The starting design is an 82-residue minibinder that rests its second and third helices against strands and loops of an AP2 domain-containing protein from Mammaliicoccus sciuri. All structures and outcomes described here are computed predictions, untested by experiment.

Target sequence: MKEITLQDGEIIKIDAEDYSKVSPYNWYKCYHRNNRRIRTTIDGKAINLQTFLMKGSTQIIKNNDFRKSNLKIADHNAFRRPSGNSISRYKGVSLDRRANKWVAAINVSGKRHHLGRFTNEDDAGRAYNDAVINLKDGEGFINTIGEDNRAYREHYEITNKKRRRAQEVMA

Starting binder sequence: QKSKREMREFLREAEEFAKELEGLDLGPEAKQYFQNLKGMIKDFRELLAESDDDGEEVNPDYMEMTREEIRLAIIVLRRLLQ

On binder helix 2, Q32 and N36 hydrogen bond to the backbone of target N26 and T41, while M40 lies against target Y28. On helix 3, Y62 and M65 cover target Y31, and E69 and L72 meet target Q7. The loop between the helices supplies E56, which pairs with target R33. Each round mutates the parent, meaning the best binder so far.

Round 1 tests Y33H on helix 2, where the tyrosine rests against target N26. Predicted binding is essentially unchanged, and the parent is kept. The histidine preserves that contact, and both it and binder Q32 gain hydrogen bonds to target N26. These may simply replace bonds to water.

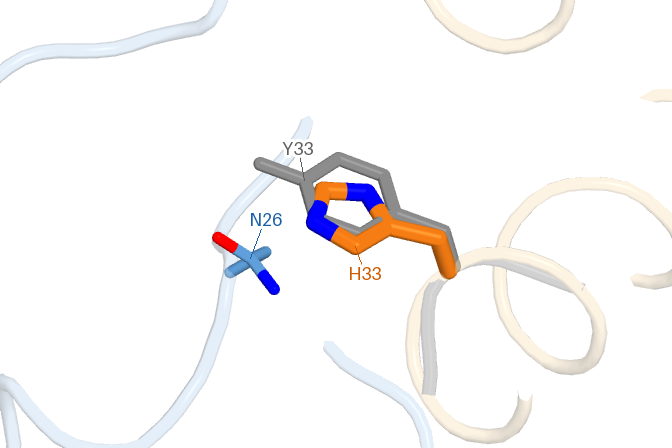
Y33H beside target N26, with the old side chain in gray, the new one in orange and the target in blue. Each close-up shows one of several predicted models, with close polar atoms joined by dashes; the text follows the consensus of the predictions, so the two can differ.

Round 2 combines L47A and Y62E. The leucine grazes target Y31, and the tyrosine lies across target Y31, R33 and N34. The variant is predicted to bind about as tightly as the parent and is not retained. In a shifted pose, A47 has no stable contact and E62 hydrogen bonds to the backbone of target R33 and N34. Bonds lost to the backbone of target T41 and K29 may offset the gains.

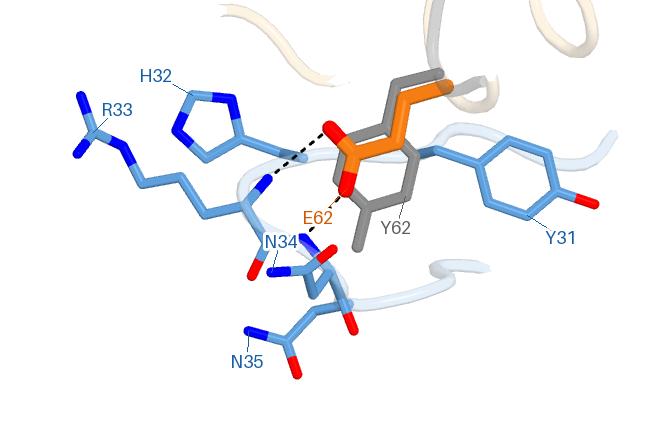
Y62E against target residues Y31 through N35.

Round 3 introduces Y33W, L47R and L72M, at positions that respectively meet target N26, brush target Y31 and contact target Q7 and D8. Predicted binding is greatly reduced. W33 reaches target Q7, R47 bonds to the backbone of target Y31, and M72 keeps the leucine's partners. However, binder Q32 leaves target Y25 and the backbone of binder E69 loses its bond to target Q7, so the larger side chains may disturb their neighbors.

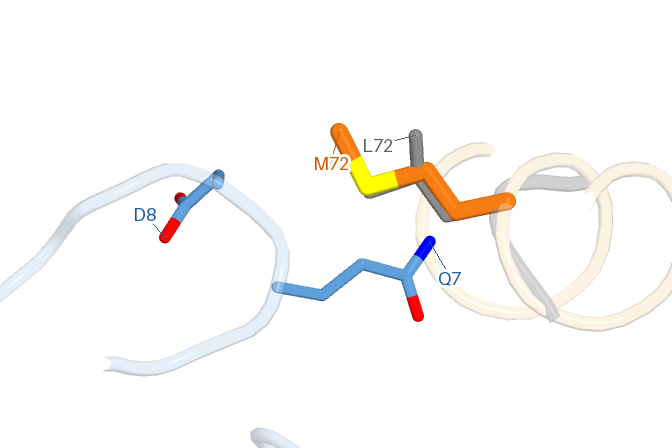
L72M beside target Q7 and D8.

In round 4, E56I replaces the salt-bridge partner of target R33, while T66I and A73V alter residues in light contact with target Y31 and Q7. The set is predicted to destabilize the complex severely. No reliable pose emerges, leaving the lost charge pair and crowding along helix 3 as possible causes.

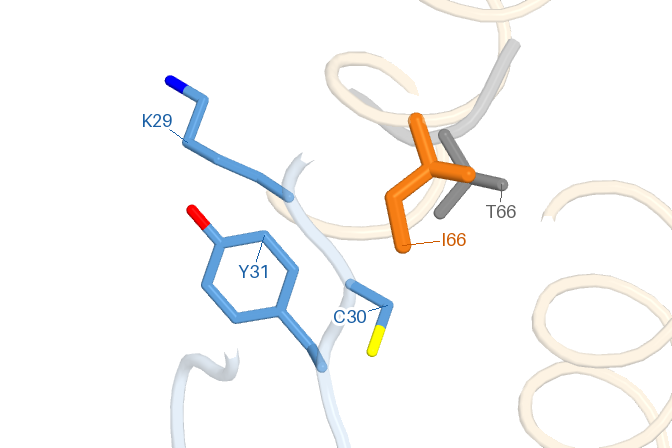
T66I near target K29, C30 and Y31.

Round 5 makes the single mutation Q32H. The glutamine sits against target Y25 and hydrogen bonds to target T40 and the backbone of target N26 and T41. This variant is predicted to bind far more tightly and becomes the parent. The histidine keeps those interactions and also packs against target N26, although binder E69 loses its bond to the backbone of target K29. A rigid ring plausibly fills the site better while offering similar polar groups.

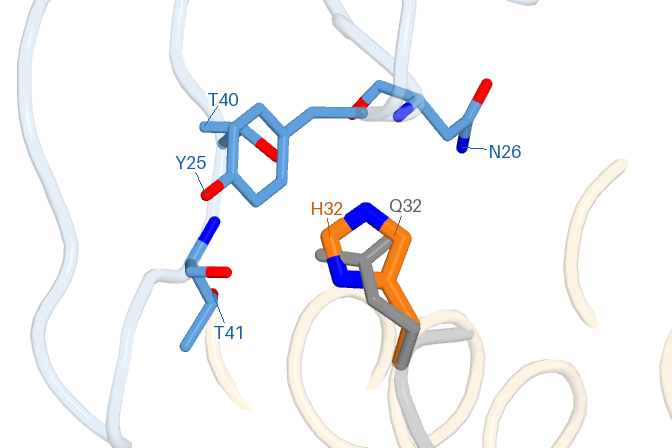
Q32H among target Y25, N26, T40 and T41.

Round 6 brings together D43S, N59S and T66V. In the parent, D43 contacts target C30 and pairs with target R39, the backbone of N59 bonds to target N34, and T66 skims target Y31. Predicted binding falls sharply, and the binder cannot be placed with confidence. Serine cannot replace the aspartate's charge, which may matter, but the three effects are not separable.

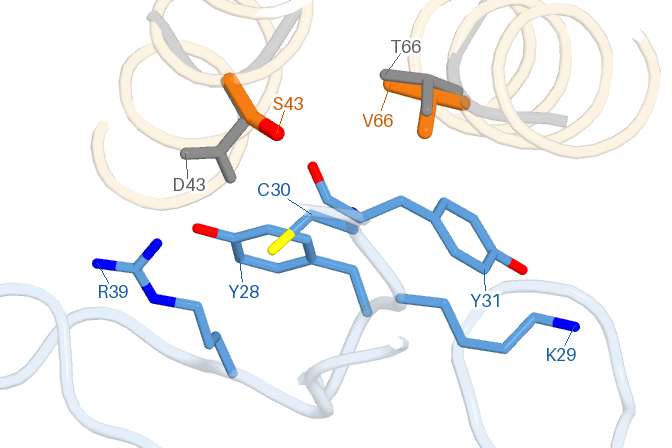
D43S and T66V with target Y28, K29, C30, Y31 and R39.

The mutations of round 7 are N36H, V58A and L72R. N36 lies against target Y28 and bonds to target N26 and T41, V58 just reaches target N34, and L72 rests on target Q7 and D8. The variant is predicted to bind much more weakly, with no dependable pose. Histidine may not fit the backbone bonds made by the smaller asparagine, though the other mutations could also be responsible.

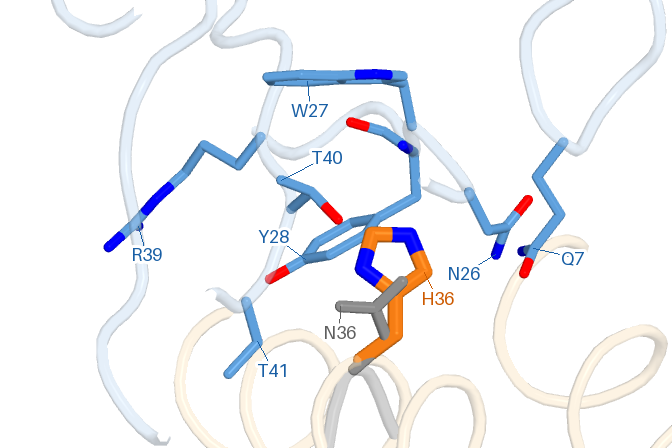
N36H amid target residues including N26, Y28 and T41.

Round 8 tests Y62E alone, replacing a ring that now contacts target Y31 and N34. The mutation is predicted to destabilize the complex. The glutamate still touches target Y31 and bonds to the backbone of target N34, but binder H32 loses its bond to target T41. In this parent, the new polar contacts apparently do not repay the loss of aromatic surface.

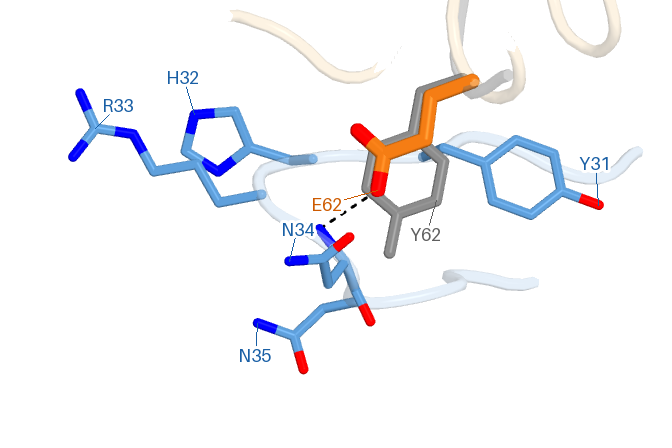
Y62E alongside target Y31, H32, R33, N34 and N35.

Round 9 applies E50H, N59H and M65L. E50 touches target R33 and bonds to its backbone, N59 bonds through its own backbone to target N34, and M65 covers target Y31. Predicted binding stays about level, so the parent stands. Both histidines make only glancing contact, while L65 still covers target Y31. New bonds from binder Y62 to the backbone of target N34 and N35 may compensate.

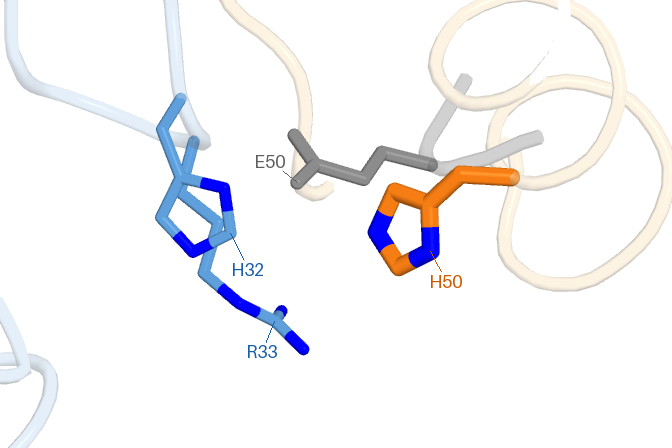
E50H next to target H32 and R33.

Round 10 comprises R45L, V58I and L72Y. The arginine contacts target Q167, the valine grazes target N34, and the leucine meets target Q7 and D8. Much weaker binding is predicted, and the pose is too uncertain to show why. A tyrosine may be too bulky beside target Q7 and D8, but this round does not isolate it.

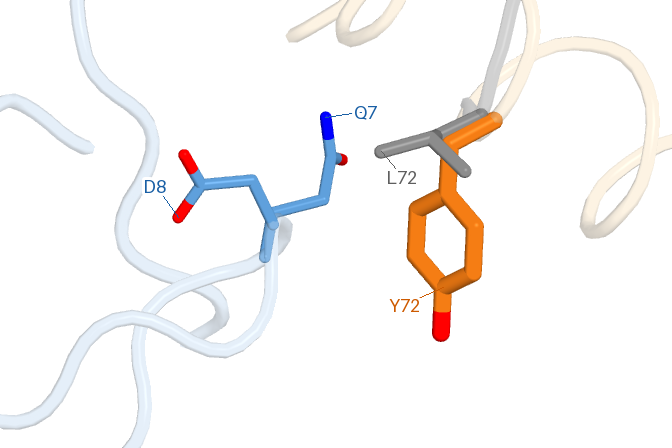
L72Y near target Q7 and D8.

Round 11 pairs E69Q with A73S. E69 hydrogen bonds to target Q7 but sits near the like charge of target D8, and A73 lightly touches target Q7. Predicted binding is reduced. The pose shifts, with Q69 lying against target Y28 and K29 and bonding to the latter's backbone, and S73 bonding to target Q7. Binder Q35 loses its bond to target T41, suggesting that the rearrangement costs more than the relief of repulsion returns.

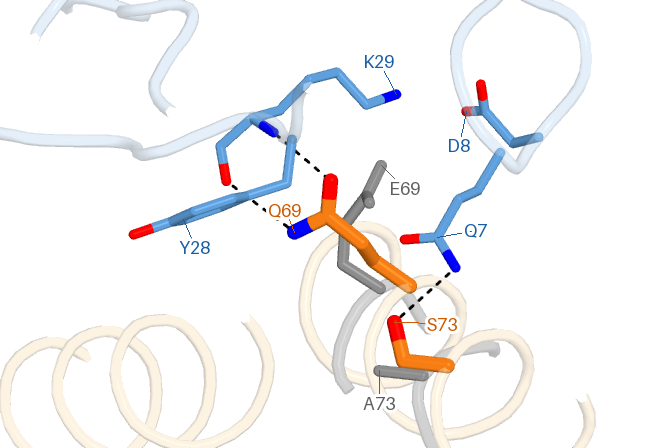
E69Q and A73S with target Q7, D8, Y28 and K29.

Round 12 makes T66N and L72I, where the threonine scarcely reaches target Y31 and the leucine rests on target Q7 and D8. The pair is predicted to stabilize the complex, and both mutations are carried forward. N66 packs against target Y31 and bonds to its backbone, while I72 keeps the leucine's contacts. Binder E50 gains a salt bridge to target R33, although binder H32 loses its bond to target T41. An amide suits exposed strand backbone and may explain the gain, but neither mutation is tested alone.

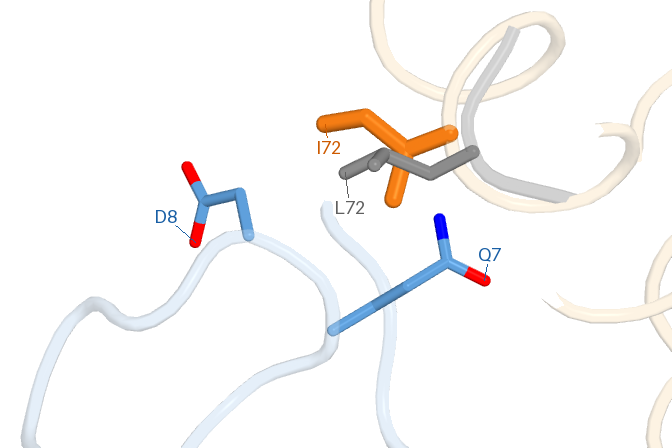
L72I against target Q7 and D8.

In round 13, E56K reverses the charge of the loop residue paired with target R33. There is no appreciable change in predicted binding, and the parent keeps E56. The lysine makes no lasting contact, while binder Y62 and E69 gain packing against target N34 and Y28, respectively. The loop's salt bridge seems dispensable, perhaps because binder E50 engages the same arginine.

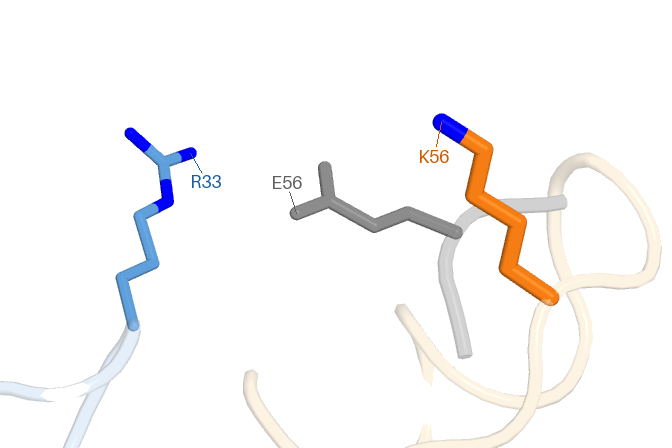
E56K and target R33.

Round 14 applies the same reversal on helix 2 with E50K, where the glutamate bonds to target H32 and pairs with target R33. This mutation is predicted to destabilize the complex greatly, and no trustworthy pose results. The lysine probably forfeits those interactions and holds a positive charge near the arginine, with less freedom to move away than it would have in a loop.

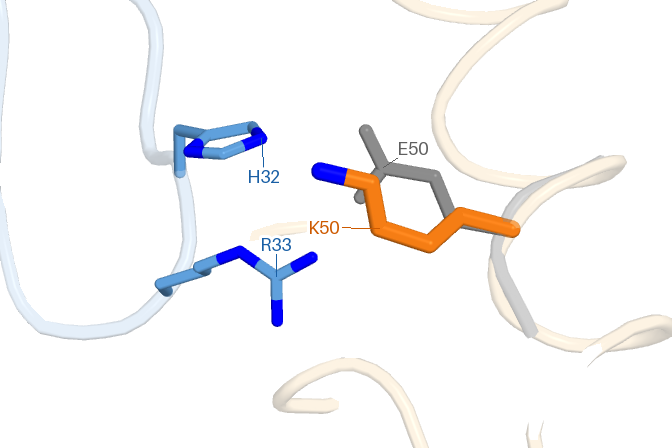
E50K beside target H32 and R33.

Round 15 combines E56D, N66V and I72Y, changing the residues that pair with target R33, bond to the backbone of target Y31, and contact target Q7 and D8. Predicted binding is far weaker, and the binder's placement is unresolved. Valine has no side-chain group for hydrogen bonding and tyrosine adds bulk, so either could contribute, as could the shorter acid.

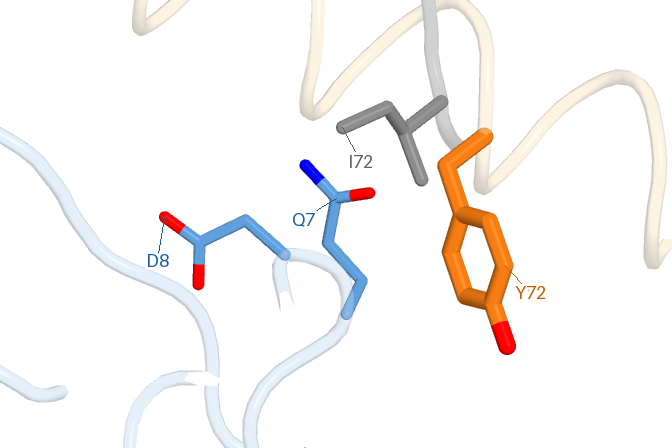
I72Y next to target Q7 and D8.

Round 16 changes only the residue lying on target Q7 and D8, through I72F. The variant is predicted to bind much more weakly. The phenylalanine touches target Q7 but no longer D8, and binder E69 loses its bond to the backbone of target K29. An aromatic ring appears to fit this site poorly, consistent with both tyrosine variants.

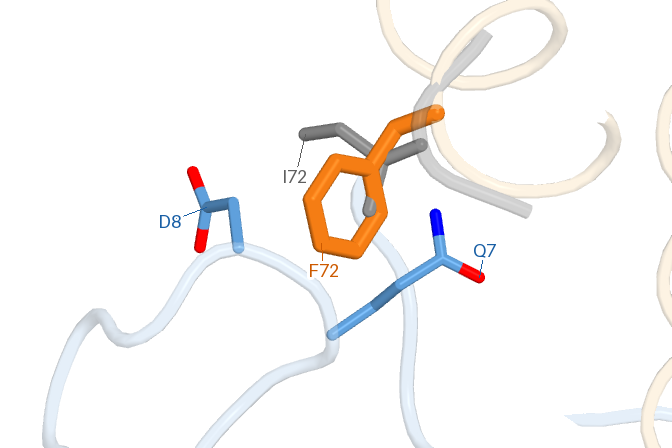
I72F with target Q7 and D8.

Round 17 introduces G39A, L47Q and Y62E. In the parent, G39 grazes target Y28, L47 contacts target H32, and Y62 lies on target Y31 and R33. Predicted binding is improved, and all three enter the parent. A39 lightly touches target Y28, T41 and A46, and Q47 adds a bond to the backbone of target Y31 while staying against target H32. E62 packs against target Y31 and H32 and bonds to the backbone of target R33 and N34. Since Y62E alone is unfavorable in an earlier parent, the gain probably depends on its companions or on the changed background.

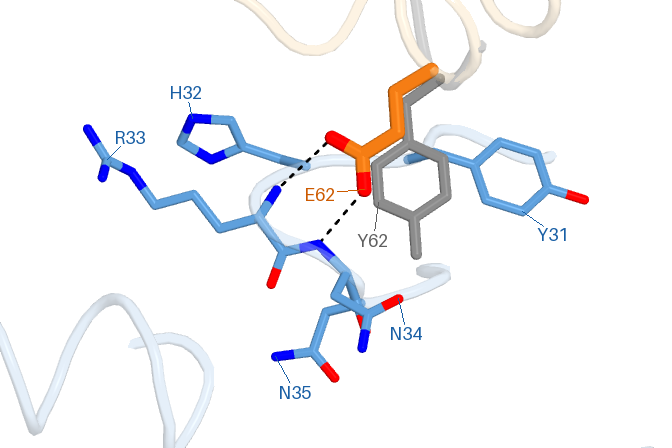
Y62E beside the target segment from Y31 to N35.

Round 18 tests E50Q and N66L. E50 bonds to target H32 and pairs with target R33, while N66 bonds to the backbone of target Y31. A large reduction in binding is predicted. Q50 only brushes its former partners, L66 lies against target C30 without the backbone bond, and binder D43 loses its salt bridge to target R39. The loss of polar contacts is the likely cause, though each mutation's share is unknown.

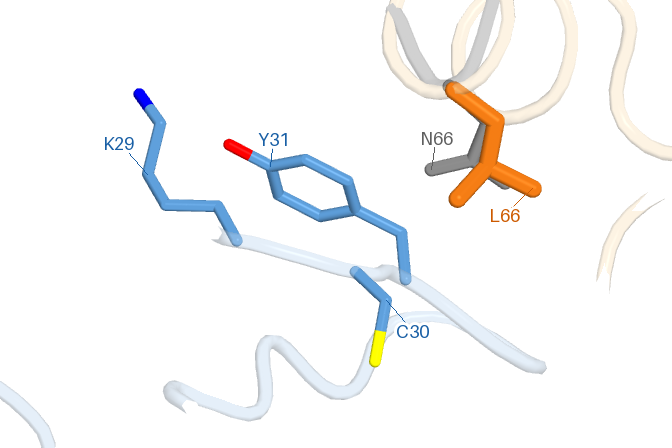
N66L near target K29, C30 and Y31.

The best design overall is that of round 17, which carries Q32H, G39A, L47Q, Y62E, T66N and L72I. Its interface is modelled with confidence, and it is predicted to bind far more tightly than the starting design.

Final binder sequence: QKSKREMREFLREAEEFAKELEGLDLGPEAKHYFQNLKAMIKDFREQLAESDDDGEEVNPDEMEMNREEIRIAIIVLRRLLQ

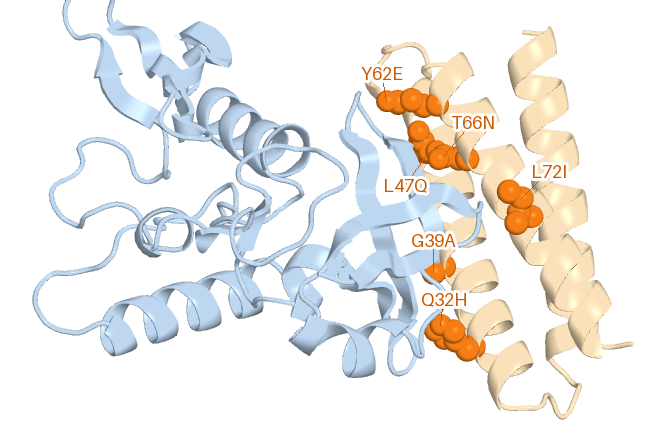
The final complex, with the target in pale blue, the binder in pale orange and the mutated side chains as orange spheres.

Against this target, the predictions favor polar side chains that reach exposed backbone while packing against nearby residues. On binder helix 2, that means histidine at 32 beside target Y25 and N26, the only individually isolated gain, and asparagine at 36 bonding to target N26 and T41. Along the target stretch from Y31 to N34, the favored combination is binder Q47, E62 and N66, although glutamate at 62 depends on context. Acidic residues suit binder positions 50 and 43, opposite target R33 and R39, and glutamate is retained at 69 despite nearby target D8. The charge at binder 56 appears to matter less. Nonaromatic hydrophobic side chains complete the interface, with binder M40 on target Y28, methionine or leucine at 65 on target Y31, and isoleucine or leucine at 72 on target Q7 and D8.

The predictions most clearly disfavor an aromatic ring at binder position 72 and lysine at 50. Hydrophobic residues at 66 and replacements of binder N36 or D43 also accompany much weaker predicted binding, although these are seen only in combination with other mutations.